The target is a peptidyl-prolyl cis-trans isomerase, with the sequence: MAAKAFFDIKAGDERLGRIIFELFNDVPDTTRNFRELCTHKNNFGYKGSVFHRIIPGFMCQGGDFTNGDGTGGKSIYGNKFKDENFNHKHEAFSLSMANAGPNTNGSQFFITTVPCSWLDGKHVVFGKVVSGIDVVKKMESLGSTSGKPSKKIIIEDCGEC

The starting design is a 63-residue minibinder: QNIPSNEAALRKAVEEFLEIAKYFGSVPLSPEDIEQMMRQIYKDYLSEEDFQKALARAKELLQ

Here is the predicted structure of the unmutated complex.
């Protein structure tokens, strides 16, 4: 049975709602990392962190809970871990790992808002949005072509469901 | 409405797109990938004429 995780999203002082992800069972190291960062099982994780880069027509990126700007984050395994596999393609509303080249996964991730086939085989897709697409579209609308959001987009709460 | 010609918006779009391409790695993008990405991001920000100029410039700089 596929595991599910959630984010409760706040934009400035406004609660936007809940996103629910299905996490794929054929990427267990990658999904374990995401789940434990959602639950704070290791006493660190995504709660209170921001989506620092949102580009309408492309994706929403977050998961840098150490620096909040794309330069930080860490995995439950250490600073970086290997690309587990590339079994899944980037469809709209895919959940995928951000990286800085091969085998550099940490904690940063992105949610696509369109198909992104040019990323296939380069970023590990490990889940998809199954509820709260309207929340993701609201977040997308608050982005910009530079990626800087017009409001602070916060993971107010997160966990397994 | 139609998006008017805007040379500053054209220049900004090229600069921003180059940063997006660098951020997602140094993997060569095909001309078709570049066009698909730029159209998805900039279709509501540039006239078609300015878009075609920005696209040509981005292809040149990313080859």
């Amino acid at each position: 049975m596929a595991a599910k995780a959630f984010f409760d999203i706040k934009a400035g002082d406004e609660r936007l709602g809940r996103i629910i992800f299905e996490l794929f069972n054929d990427v267990p190291d990658t999904t374990r990392n995401f789940r434990e960062l959602c639950t704070h099982k290791n006493n660190f994780g995504y709660k209170g962190s921001v989506f620092h880069r949102i580009i309408p027509g492309f994706m929403c990126q977050g998961g840098d809970f150490t620096n909040g700007d794309g330069t930080g984050g860490k995995s439950i395994y250490g600073n970086k871990f290997k690309d587990e596999n590339f079994n899944h393609k980037h469809e709209a509303f895919s959940l995928s790992m951000a990286n800085a080249g091969p085998n550099t996964n940490g904690s940063q991730f992105f949610i696509t808002t369109v198909p992104c086939s040019w990323l296939d085989g380069k970023h590990v897709v490990f889940g998809k949005v199954v509820s709260g697409i309207d929340v993701v579209k609201k977040m997308e609308s608050l982005g910009s072509t530079s990626g800087k959001p017009s409001k602070k987009i916060i993971i107010e709460d997160c966990g397994e469901c | 409405q139609n998006i008017p010609s805007n040379e500053a918006a054209l220049r900004k779009a090229v600069e921003e797109f180059l940063e997006i391409a660098k951020y997602f790695g140094s993997v060569p993008l095909s001309p078709e990938d570049i066009e698909q990405m730029m159209r998805q991001i900039y279709k509501d920000y540039l006239s078609e004429e300015d878009f075609q100029k920005a696209l040509a410039r981005a292809k040149e700089l990313l080859q």

The site spans strand residues of the target, including I55, F58, M59, Q61 and F110, helical residues W118 and L119, and loops bearing K122, H123 and T145. The binder meets it with two helices and their adjoining loops. All structures and binding outcomes described here come from computational prediction, not from measurement. Each design is made from, and compared with, the best one so far, called the template.

## Design 1: S26->L and Q40->N

The binder's loop residue S26 has no stable partner, while Q40 in helix 2 lies against target V114 and W118. Put simply, the two replacements are predicted to make the binder stick far more tightly, and both enter the template. L26 rests on target W118 and L119, and N40 on G57. The backbone of binder G25 gains a hydrogen bond to target K122, which loses its contact with binder V27. Leucine plausibly buries nonpolar surface that serine cannot, although the two effects are not separated.

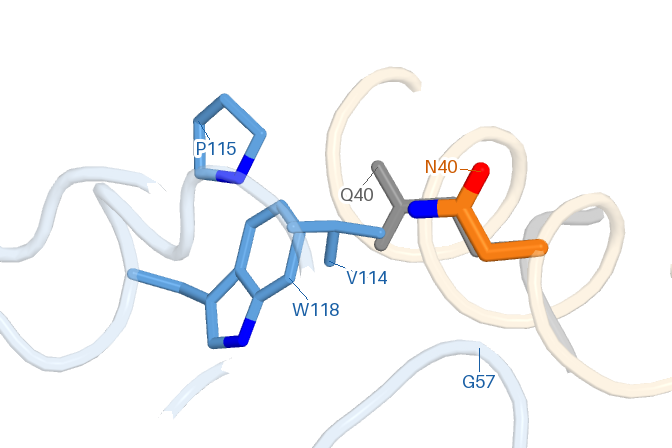
Q40->N near target G57, V114 and W118, with the old side chain gray, the new one orange and target residues blue. These views use one predicted model apiece and draw its polar contacts as dashes; some don't hold up in repeat predictions, and the text doesn't count them.

## Design 2: L29->E

L29, in the binder's loop, only grazes target W118. Swapped into the template, glutamate severely impairs modelled binding and is dropped. E29 finds no lasting contact, and binder Q36 leaves W118, although binder M37 reaches target F58. A charge may be poorly tolerated beside this nonpolar patch.

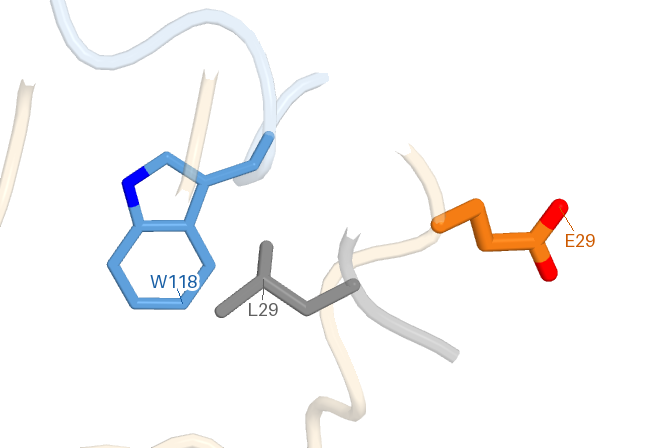
L29->E beside target W118.

## Design 3: L26->K and L29->V

Binder L26 covers target W118 and L119, with L29 at the margin of W118. This variant will presumably bind much more weakly than the template, which is kept. It cannot be placed reliably on the target, so its contacts are unknown. Lysine may suit the hydrophobic surface poorly, but valine could also contribute.

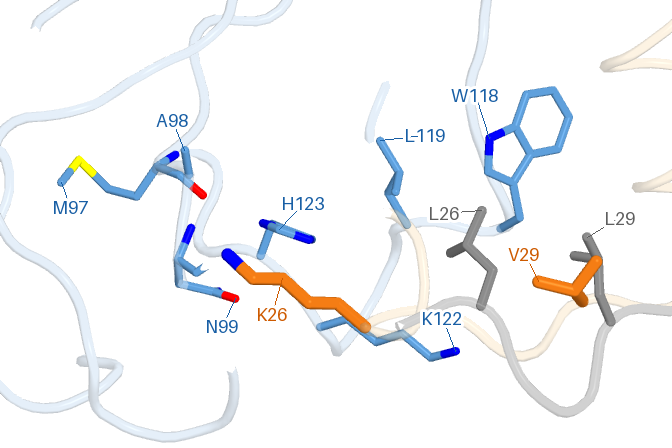
L26->K and L29->V, overlaid on the template's pose, near target W118, L119 and K122.

## Design 4: I20->M and L26->M

I20 in binder helix 1 sits on target I55 and F58, and L26 on target W118 and L119. Carrying two methionines, the binder is predicted to bind far worse, and neither is retained. Both keep the same partners, and binder M37 gains target F58, so the contacts do not explain the loss. Flexible methionine may cost more to order than a branched side chain.

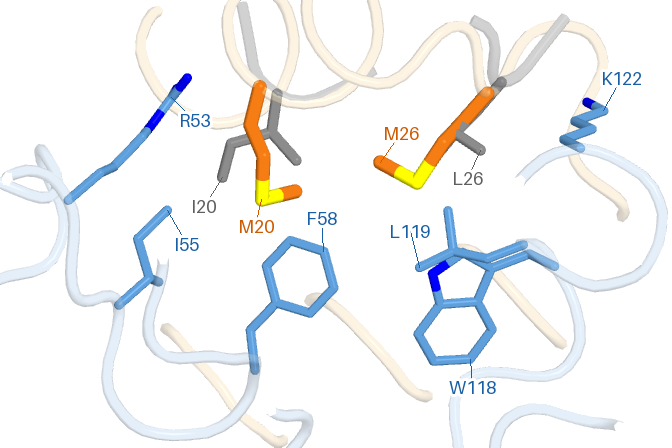
I20->M and L26->M with target I55, F58, W118 and L119.

## Design 5: L29->M and D33->G

Target W118 is brushed by binder L29 and met more fully by D33 of helix 2. On evaluation, this design is expected to bind about as strongly as the template, which stays. M29 now leans on W118, G33 scarcely reaches it, and binder M37 adds target F58. The gains and losses may cancel, or each may matter little.

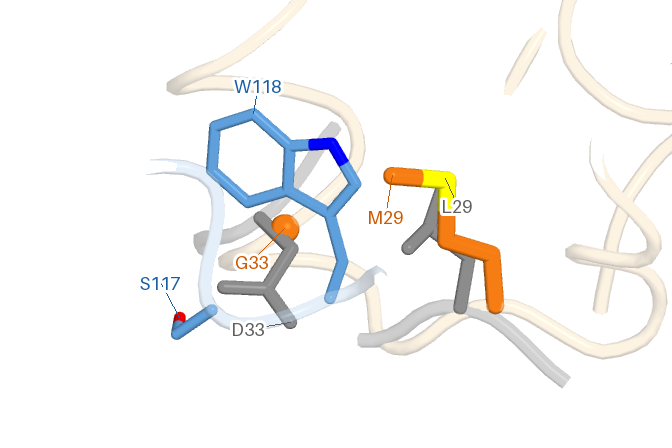
L29->M and D33->G near target S117 and W118.

## Design 6: Y23->E and I41->L

Y23 in binder helix 1 lies against target R53 and hydrogen-bonds to Q61, while I41 in helix 2 contacts target I55, F58 and T145. In short, the pair makes the modelled binder hold far less tightly and is discarded. No dependable binding geometry emerges. Leucine's different branching may spoil the fit, but its effect cannot be told from that of glutamate.

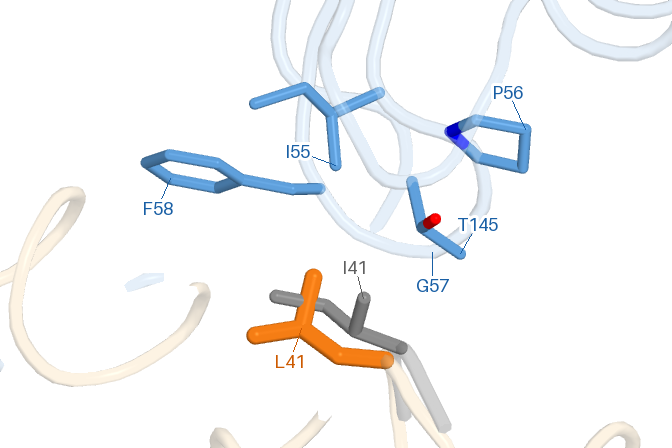
I41->L among target I55, F58 and T145.

## Design 7: Q36->E

Q36 in binder helix 2 rests against target W118. Introduced into the template, glutamate leaves predicted binding essentially unaltered and is not adopted. E36 keeps the contact, which probably depends on the similar shape of the two side chains more than on charge.

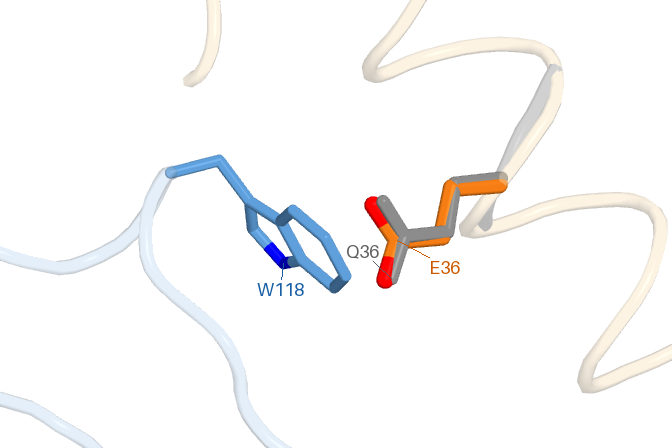
Q36->E beside target W118.

## Design 8: K12->T and I41->F

K12 in binder helix 1 makes no persistent contact, whereas I41 touches target I55, F58 and T145. The variant is expected to show far weaker binding, so the template stands. Its position on the target is uncertain. A phenyl ring may be too bulky at position 41, though threonine could also weaken the helix.

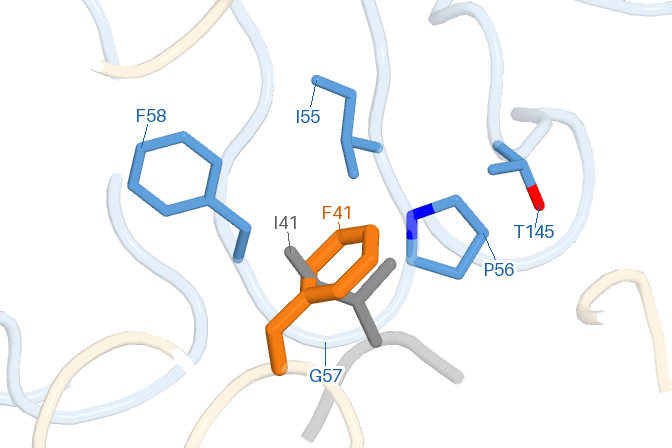
I41->F among target I55, G57, F58 and T145.

## Design 9: E16->I and F24->W

In binder helix 1, E16 hydrogen-bonds to target T145 and touches S146, and F24 sits among target F58, M59, F110, L119 and H123. With both replacements, the binder is computed to bind far worse than the template, and they are set aside. The prediction settles on no trustworthy arrangement. Isoleucine cannot make glutamate's side-chain hydrogen bond, and tryptophan may overfill the pocket; either could be responsible.

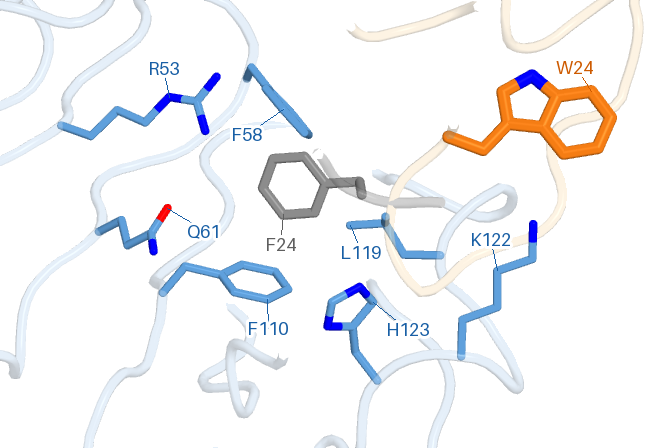
F24->W, overlaid on the template's pose, among target F58, F110, L119 and H123.

## Design 10: L29->M and Y45->H

Binder L29 lightly touches target W118, and Y45, in the loop after helix 2, lies on target T145. Once evaluated, this design is predicted to bind more strongly and becomes the template. H45 keeps T145, M29 has no consistent contact, and binder M37 gains target F58. That last contact also appears in poorer designs, so the reason is unclear. The neutral result with M29 in design 5 hints at histidine, but neither replacement is tested alone.

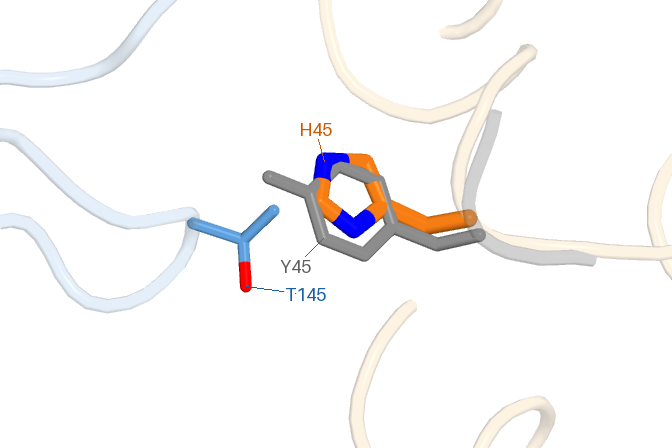
Y45->H beside target T145.

## Design 11: E16->H and I41->V

Binder E16 engages target T145 and S146, and I41 spans target I55, F58 and T145. Simply stated, these replacements are predicted to loosen binding greatly, and the template is unchanged. The complex is too uncertain for contacts to be read. Histidine may disturb the hydrogen bond to T145, and valine may leave a gap.

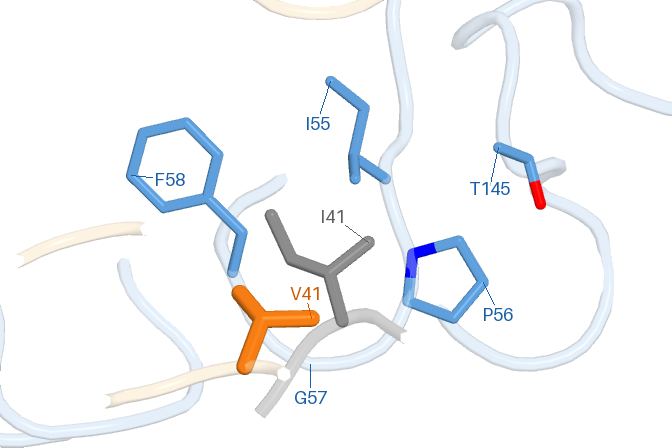
I41->V among target I55, F58 and T145.

## Design 12: F24->V

Binder F24 fills the pocket of target F58, M59, F110, L119 and H123, with a backbone hydrogen bond to H123. Placed in the template, valine sharply impairs computed binding and is rejected. V24 reaches only F58 and L119. In the binder's loop, L26 loses target W118 and L119, and G25 its hydrogen bond to target K122, which V27 now touches. The ring thus seems both to fill the pocket and to position the loop.

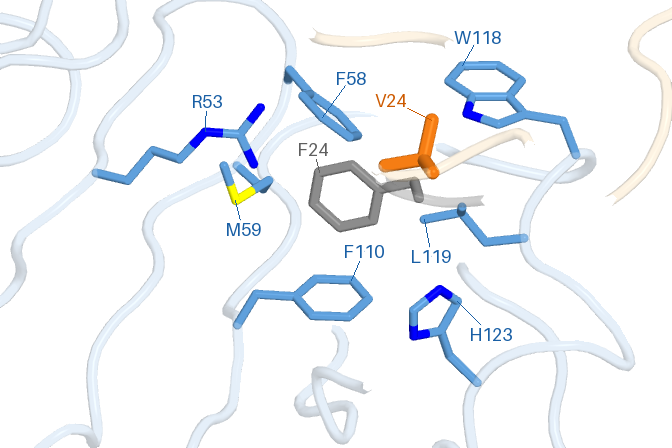
F24->V among target F58, M59, F110 and L119.

## Design 13: I41->V

Binder I41, which touches target I55, F58 and T145, is now replaced alone. The variant will presumably bind far more weakly than the template and is not kept. V41 retains only I55. Removing one carbon is enough for a large predicted loss, which could account for design 11. Together with the leucine and phenylalanine designs, this suggests a need for isoleucine's particular shape.

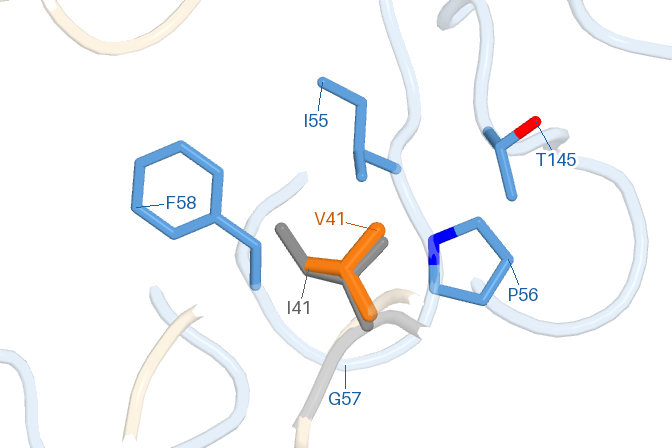
I41->V with target I55, P56, G57, F58 and T145.

## Design 14: M37->Y

M37 in binder helix 2 bridges target F58 and W118. Bearing tyrosine, the binder is expected to bind much worse, so methionine stays. No reliable placement is obtained. A rigid ring probably fits poorly where a slender, flexible chain can lie between two aromatic residues.

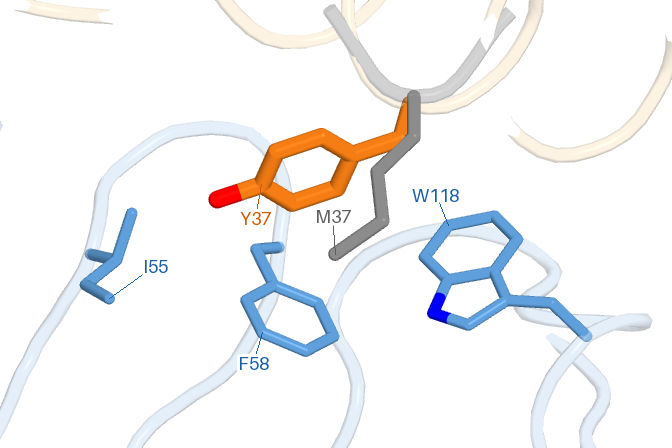
M37->Y near target I55, F58 and W118.

## Design 15: Y23->D

Binder Y23 lies against target R53 and Q61, hydrogen-bonding to the latter. In the computed comparison, this design binds more strongly and becomes the template. D23 gives up Q61 but stays against R53 and forms a salt bridge with it. Pairing with the positive arginine apparently outweighs the loss of tyrosine's contacts.

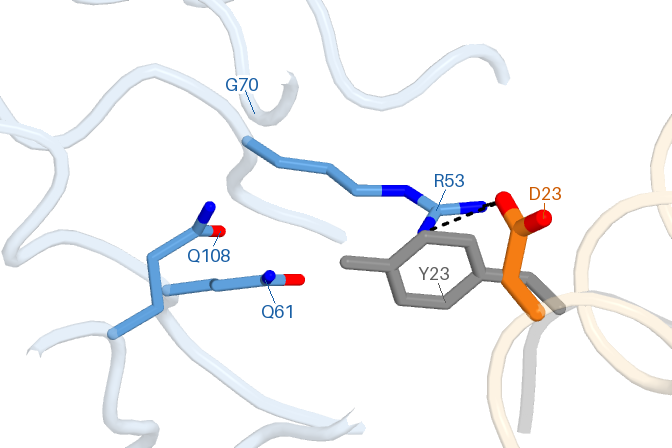
Y23->D near target R53 and Q61.

## Design 16: L26->Y

Binder L26 lies across target W118 and L119. Put simply, tyrosine makes the binder stick less tightly in the prediction, and leucine is retained. Y26 contacts target K122 instead, and binder Q36 loses W118. The larger ring seems unable to settle on the patch that leucine covers.

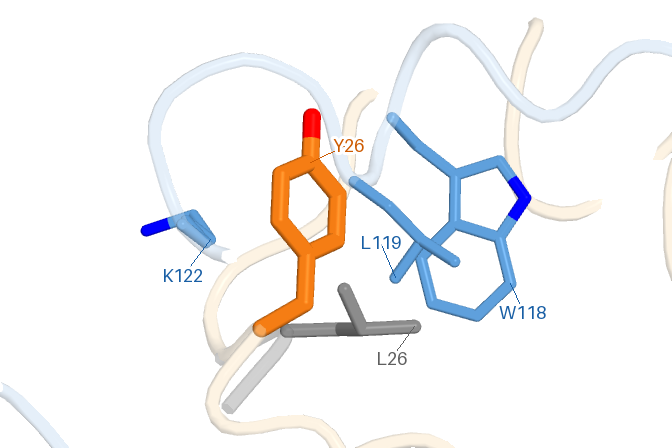
L26->Y near target W118, L119 and K122.

## Design 17: I20->Y and F24->Y

Binder I20 rests on target I55 and F58, while F24 contacts target F58, M59, F110 and L119 and makes a backbone hydrogen bond to H123. Swapped into the template, the two tyrosines greatly impair predicted binding and are not carried forward. The bound arrangement is unresolved. Crowding at position 20, or a buried hydroxyl at position 24, could explain the loss.

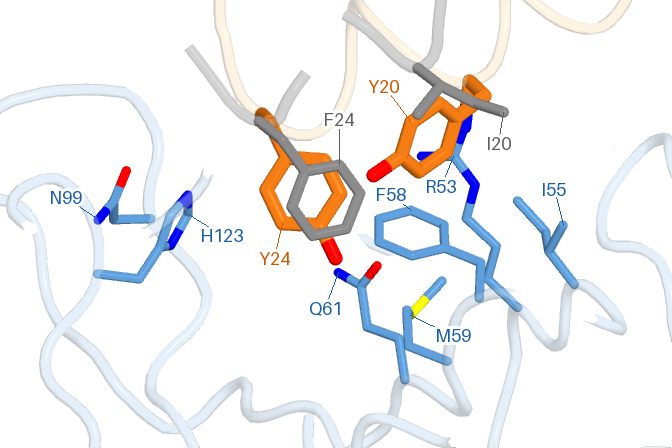
I20->Y and F24->Y among target I55, F58, M59 and H123.

## What the target asks of a binder

The best design overall is design 15: QNIPSNEAALRKAVEEFLEIAKDFGLVPMSPEDIEQMMRNIYKDHLSEEDFQKALARAKELLQ

It carries Y23->D, S26->L, L29->M, Q40->N and Y45->H. It is predicted to bind far better than the starting design, and its interface is modelled with confidence.

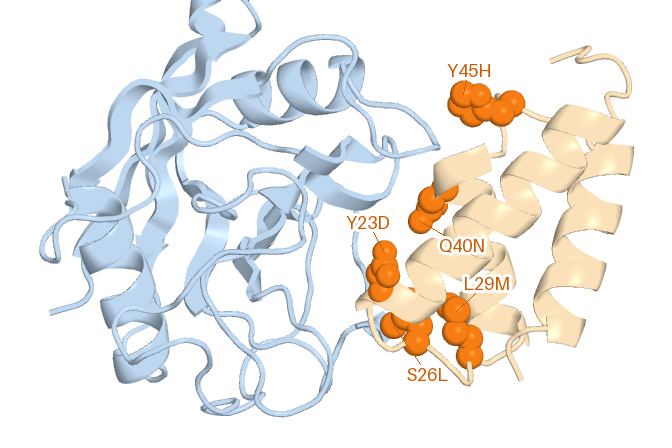
The final complex, with the target pale blue, the binder pale orange and side chains that differ from the start as orange spheres.

The predictions favor a closely fitted hydrophobic core around target F58. On the binder, this means phenylalanine at 24 for the pocket, isoleucine at 20 and 41 over target I55, flexible methionine at 37, and leucine at 26 on target W118 and L119. Single replacements support these choices at 24, 26, 37 and 41, whereas position 20 is varied only in pairs.

Around that core they favor matched polar groups: binder D23 opposite target R53, the G25 backbone bonded to target K122 and, less certainly, E16 bonded to target T145. Binder N40, M29 and H45 belong to improved designs, but their individual worth is unknown. The rim along target W118 appears more forgiving, accepting glutamate at binder position 36 and, alongside M29, glycine at 33.

The predictions disfavor shrinking binder positions 24 or 41, placing tyrosine at 26 or 37, and putting glutamate at 29. Paired replacements also caution against larger aromatic residues at 20, 24 and 41, and against lysine or methionine at 26. At this site, the shape of a core side chain appears to matter as well as its hydrophobicity.